Client: The target is a thiol-disulfide isomerase, or thioredoxin, from Nonomuraea.

Target sequence: MPATLKFSARTLDGAAFQGASLAGRPVAFWFWAPWCPKCLSEAPAVKTAAGTYREVAFVGVAGLDTEAAMKEFVQRTGTGHLVHLSDAKGAVWTKLGISQQSTFVFMKPDGSIKKAAGPLSQDKLDAHLRELLGR

Starting nanobody: EVQLQESGGGLVQAGGSLRLSCAASGRTFSIGLMGWFRQAPGKEREFVAEILWDGGITYYADSVKGRFTISRDNAKNTVYLQMNSLKPEDTAVYYCAAAREDDPPKRYWGQGTQVTVSS

Folding the sequences together gives this model.
């Protein structure tokens, strides 16, 4: 199991989440903050991609603000069907080496990662996801 | 730094309309988002509406959808809130907000303008 998946968190819905549950799966992490122009601009593309690439585990990782603001973001963008982690203290951000909002981490089943700075258009996000899946 | 100045608040009867304006000055070249929040007495500040710098994407609180319209004039660095079919529950201080495309995002607030809707 990759060291980057050795973390515990809570979802915005309050459920316990273990990073280890993602092991062996293609994963797309989306690091975002409330009231972030880049994050808001890319949210429709992320929403669409999560519906299109159902074999990819999409995990939003919310930071840099309060949990209340994070929940408002999810409601406004309509991304509530994704798993979103509440990371106000930045433990998951730090674990994956992320210091900027609007950052994506694509993890292959073997645990290898590729980071991409956002905002990502639908076309760029699709390209990363196809690469992740070997297509 | 970004400075925000709201205007257009006032007293209006239920069913009426108001148009709020917010002009941004200072380091405005990297503003990526402008919007409006409101705070009624004894309540927490709540989101009302926002518009992305590129002008294509707007978001609204459910309580104002269909009644309020956010717009902007990029040349003037100004955002507007057209408030129609006003209700007494819309009574609040309305705050303009802006976010620059910084890392982490930096949020700026105006001083607020009072909107009072009488029955």
């Amino acid at each position: 199991m990759p060291a980057t998946l050795k973390f515990s968190a809570r979802t915005l819905d309050g459920a316990a989440f273990q990073g280890a549950s993602l092991a062996g799966r293609p994963v797309a992490f989306w690091f975002w903050a409330p009231w972030c122009p880049k994050c808001l601009s890319e949210a429709p593309a992320v929403k669409t991609a999560a519906g299109t690439y159902r074999e990819v585990a999409f995990v939003g990782v919310a930071g840099l603000d309060t949990e209340a603001a994070m929940k408002e973001f999810v409601q406004r963008t309509g991304t509530g069907h994704l798993v979103h982690l509440s990371d106000a203290k930045g433990a998951v951000w730090t674990k994956l080496g992320i210091s900027q909002q609007s950052t994506f981490v694509f993890m292959k089943p073997d645990g290898s990662i590729k980071k991409a700075a956002g905002p990502l258009s639908q076309d760029k996000l699709d390209a990363h996801l196809r690469e992740l899946l070997g297509r | 730094e970004v400075q925000l100045q709201e205007s257009g608040g006032g007293l209006v009867q239920a069913g009426g309309s108001l148009r709020l304006s917010c002009a941004a000055s200072g380091r405005t070249f990297s503003i990526g988002l402008m919007g409006w929040f409101r705070q009624a007495p004894g309540k927490e500040r709540e989101f009302v509406a926002e518009i992305l710098w590129d002008g294509g994407i707007t978001y609204y609180a459910d309580s104002v959808k269909g009644r309020f319209t956010i717009s902007r004039d990029n040349a003037k660095n100004t955002v507007y809130l057209q408030m129609n079919s006003l209700k007494p529950e819309d009574t609040a201080v309305y705050y303009c907000a802006a976010a620059r495309e910084d890392d982490p995002p930096k949020r700026y607030w105006g001083q607020g303008t009072q909107v009072t809707v009488s029955s």

Consultant: All the structures and binding outcomes here are computed predictions, not measurements.

Client: Is the P105T variant expected to keep, gain or lose binding?

Consultant: It is likely to gain a great deal, and becomes the best design so far. In the binder's CDR3 loop, Pro105 rests on target Cys36 and Gln101, whereas threonine only grazes target Leu64. Binder Pro104 gains packing on target Ala33, and binder Asp62 a hydrogen bond to target Gln75, though other contacts disappear. The benefit may come from the interface resettling.

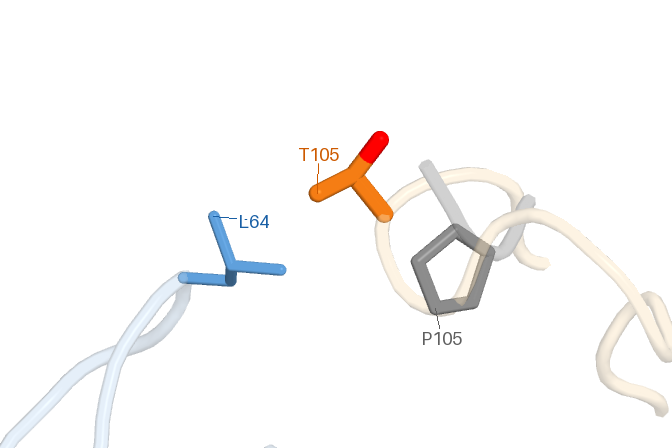
P105T near target Leu64, with the old binder laid onto the new pose, the old side chain gray, the new one orange and the target blue. These views use one predicted model apiece and draw its polar contacts as dashes; the text follows the consensus of the predictions, so the two can differ.

Client: Would E50V with D103S be a step backward?

Consultant: Yes, predicted binding worsens sharply, and no reliable pose emerges. Binder Glu50, in CDR2, has a salt bridge to target Arg76 that valine cannot make, while binder Asp103 only brushes target Gln101. Losing the charge pair is a plausible cause, but neither substitution is tested alone.

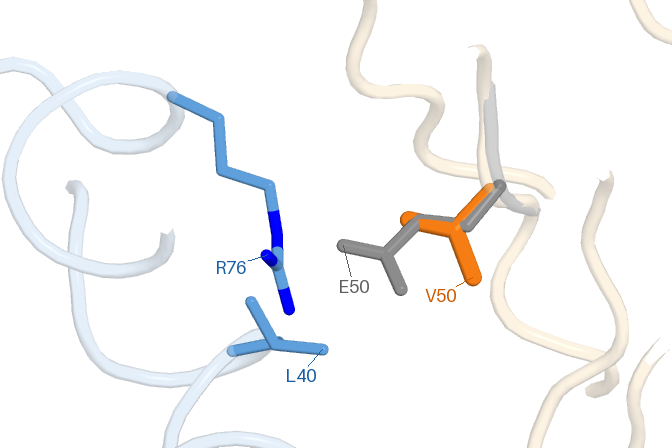
E50V laid onto the earlier pose, beside target Leu40 and Arg76.

Client: If R107K were the only difference from the best design so far, would binding remain the same?

Consultant: No, it is expected to decrease. Both arginine and lysine at this CDR3 position lie against target Trp35 and form a salt bridge with target Asp65. Some packing shifts elsewhere, but the contacts do not clearly explain the decline.

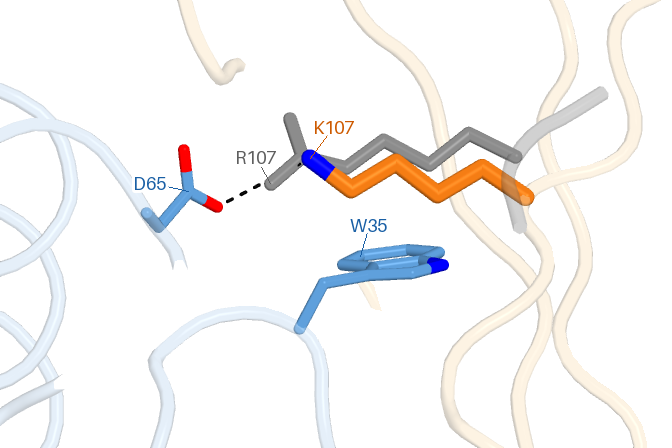
R107K with target Trp35 and Asp65.

Client: Gain, loss or no change from P104S?

Consultant: A large predicted loss. Binder Pro104 nestles against target Ala33, Trp35, Cys36 and Gln101, while the serine variant cannot be placed with confidence. The proline ring probably supplies both nonpolar packing and a restrained CDR3 backbone.

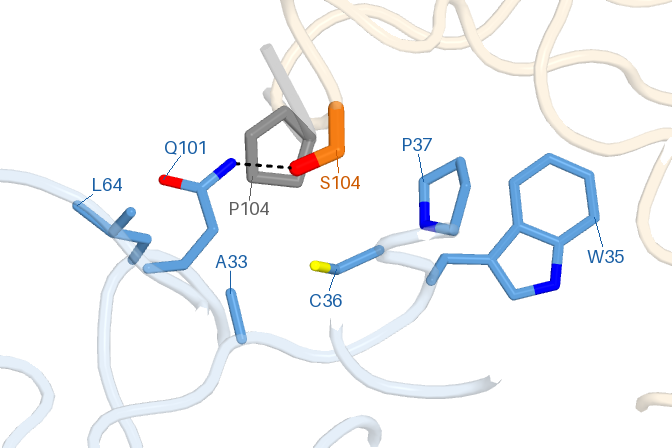
P104S among target Ala33, Trp35, Cys36 and Gln101.

Client: What should I expect of A98L?

Consultant: It is likely to lose much of its binding. Binder Ala98, at the base of CDR3, hardly reaches target Trp35, and the leucine variant has no dependable pose. The extra bulk may disturb the loop itself.

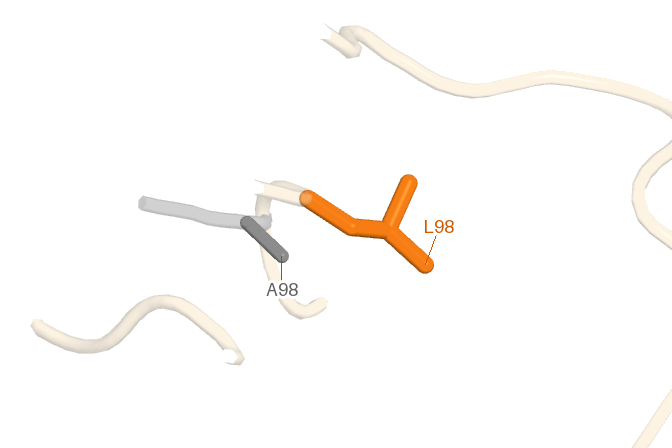
A98L, with no target residue close enough to be drawn.

Client: Would D102S with P104R set the binder back?

Consultant: Yes, modelled binding falls steeply, leaving no trustworthy pose. Binder Asp102 only skims target Gln101, whereas arginine replaces the compact, well-packed Pro104 with a long, charged chain. Given P104S, I suspect the lost proline, though this pair does not isolate it.

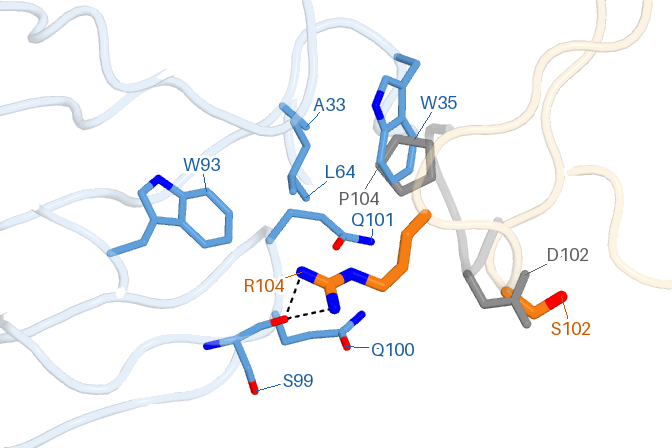
P104R and D102S near target Ala33, Trp35, Gln100 and Gln101.

Client: Would binding stay the same with R107I alone?

Consultant: No, it is predicted to drop greatly, and the pose becomes uncertain. Isoleucine cannot reproduce binder Arg107's salt bridge to target Asp65, and its short, branched shape may fit poorly against target Trp35.

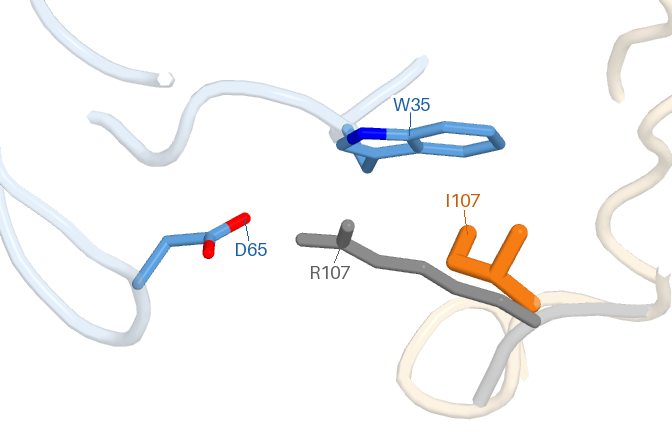
R107I laid onto the earlier pose, beside target Trp35 and Asp65.

Client: Gain, loss or no change from E101K with T105W?

Consultant: A large computed loss, with no convincing pose. Binder Glu101 lies against target Lys38, so lysine could bring repulsion. Tryptophan could also crowd the spot where binder Thr105 approaches target Leu64. Either or both may be responsible.

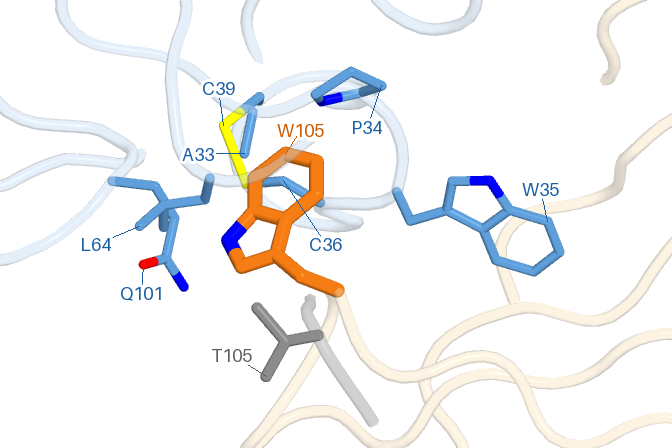
T105W laid onto the earlier pose, near target Trp35, Cys36, Leu64 and Gln101.

Client: Is P104M expected to keep, gain or lose binding?

Consultant: It is likely to lose heavily, and again the binder cannot be placed reliably. Methionine is nonpolar, so greasiness alone seems unable to replace binder Pro104 against target Trp35 and Cys36. The ring's shape or stiffness probably matters.

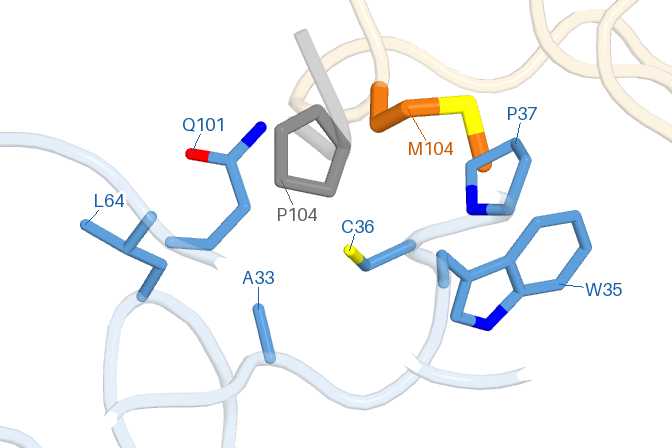
P104M laid onto the earlier pose, among target Ala33, Trp35, Cys36 and Gln101.

Client: Would Y59S with D102E be a step backward?

Consultant: Yes, a long one in the prediction, with no credible pose. Binder Tyr59, in CDR2, hydrogen-bonds to the backbone of target Leu40 and packs against that residue, Arg76 and Thr77. Serine is probably too small to do this. D102E keeps its charge at a marginal contact and looks milder, but the effects cannot be separated.

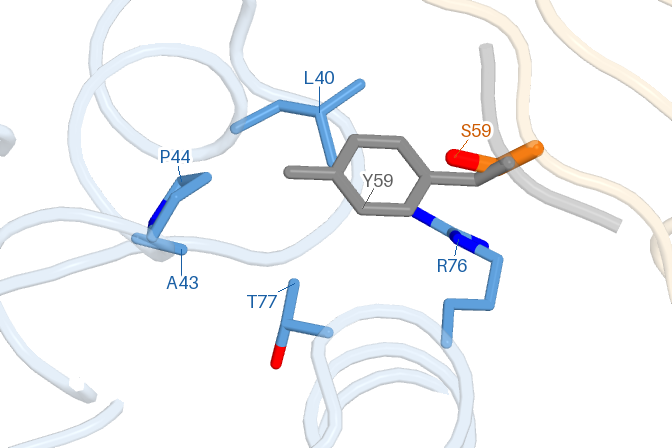
Y59S with target Leu40, Arg76 and Thr77.

Client: If G32K were the only difference, would binding remain the same?

Consultant: No, it is predicted to increase, so G32K joins P105T in the best design so far. In CDR1, glycine scarcely meets target Pro37, while lysine packs against it, probably through its hydrocarbon stem, as no salt bridge appears. Binder Leu33 and Glu50 also gain contact with target Leu40.

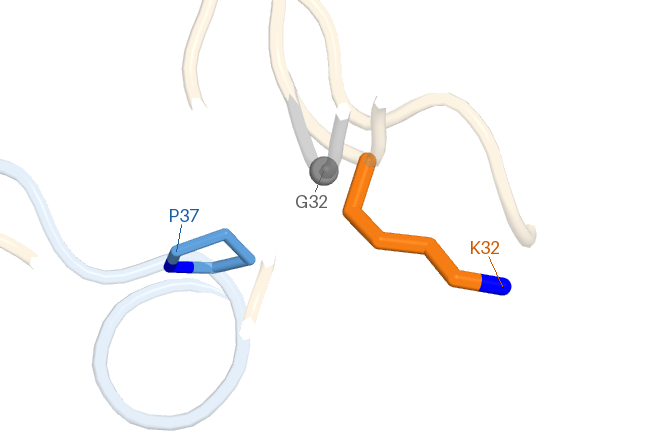
G32K beside target Pro37.

Client: Gain, loss or no change from P104S on this new background?

Consultant: Again a large predicted loss. Serine keeps the proline's contact with target Cys36 but gives up target Ala33 and Gln101. Binder Arg107 also loses its salt bridge to target Asp65, suggesting that the disturbance spreads along CDR3.

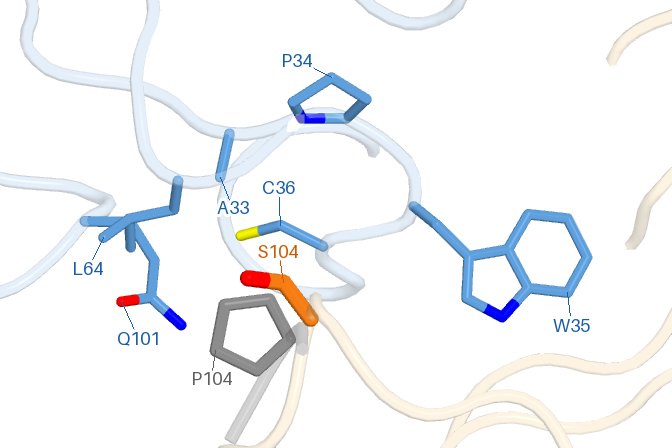
P104S near target Ala33, Cys36 and Gln101.

Client: How is binding expected to respond to T105P with R107K?

Consultant: It is likely to improve, and both substitutions are carried forward. Binder Thr105 sits against target Leu64, but the restored proline meets target Pro37. Binder Lys107 stays on target Trp35 without arginine's bridge to target Asp65. Elsewhere, binder Asp103 gains a salt bridge to target Lys38, binder Ala99 reaches target Pro37, and binder Pro104 leaves its former partners.

Earlier predictions favored threonine at 105 and arginine at 107. The loop appears to settle differently with this pair and binder Lys32 present, so those preferences seem to depend on context.

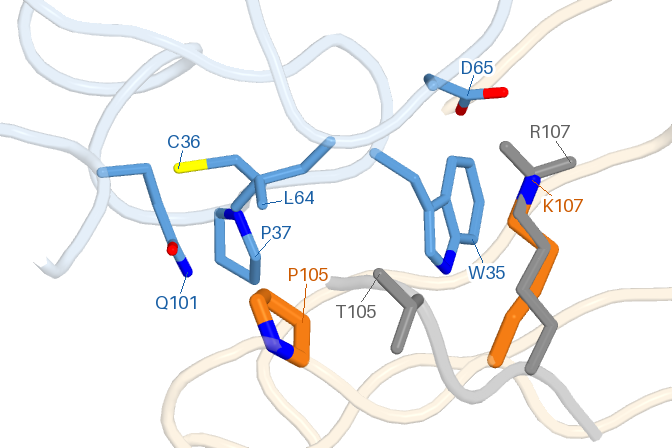
R107K and T105P with target Trp35, Pro37, Leu64 and Asp65.

Client: Would L52I be a step backward?

Consultant: Yes, modelled binding worsens. In CDR2, Leu52 touches target Pro37, Leu40 and Ser41, and isoleucine misses Pro37. The bridge from binder Asp103 to target Lys38 also goes. Branching nearer the backbone may suit this surface less well.

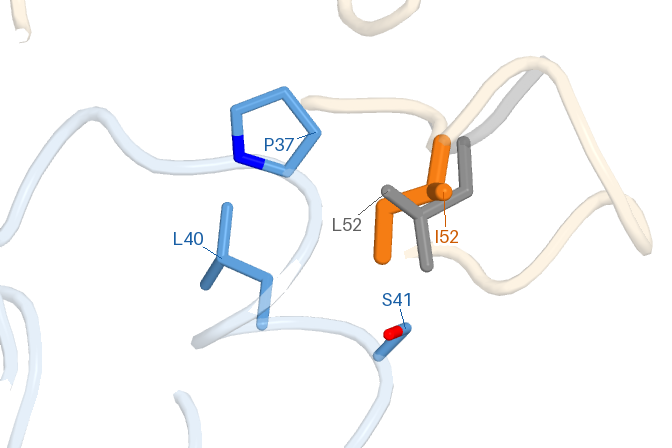
L52I with target Pro37, Leu40 and Ser41.

Client: With only L33I changed, would binding hold steady?

Consultant: No, it is expected to decrease greatly. In CDR1, Leu33 spans target Trp35, Pro37 and Leu40, and isoleucine no longer reaches Leu40. Binder Leu52 and Ala99 also come away from target Pro37. Although binder Glu50 gains a hydrogen bond to target Trp35, the altered shape seems to loosen a shared nonpolar cluster.

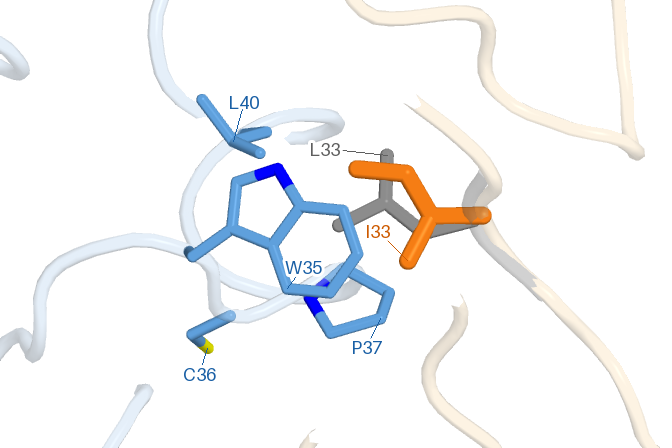
L33I among target Trp35, Cys36, Pro37 and Leu40.

Client: Which design comes out best overall?

Consultant: The one carrying G32K and R107K, with position 105 back to proline. It is predicted to bind far better than the start, with a confidently modelled interface.

Final sequence: EVQLQESGGGLVQAGGSLRLSCAASGRTFSIKLMGWFRQAPGKEREFVAEILWDGGITYYADSVKGRFTISRDNAKNTVYLQMNSLKPEDTAVYYCAAAREDDPPKKYWGQGTQVTVSS

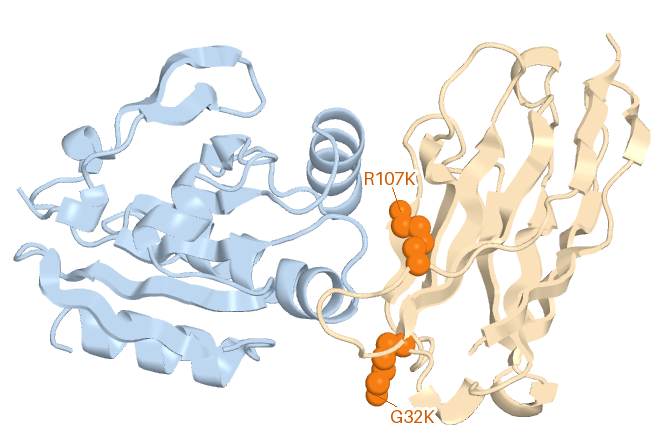
The whole final complex, with the target pale blue, the binder pale orange and the G32K and R107K side chains as orange spheres.

Client: What does this target want from a binder?

Consultant: The predictions favor close nonpolar packing over target Trp35, Pro37 and Leu40. On the binder, that means leucine over isoleucine at 33 and 52 and lysine over glycine at 32, supported by Phe37, Ala97, Ala99 and Pro105. Binder position 107 favors a long, positive side chain against target Trp35, with arginine or lysine preferred according to context.

Around that patch, the best design keeps the binder's aromatic Phe47 and Tyr59 against target Arg76. Its acidic Glu50, Asp103 and Asp62 meet target Arg76, Lys38 and Gln75 respectively, though no trial tests any of these binder residues alone.

The predictions argue against bulk at binder position 98, isoleucine at 107 and replacing Pro104, at least alongside Thr105. They also favor judging CDR3 substitutions in combination, since one that hurts alone can belong to a better loop.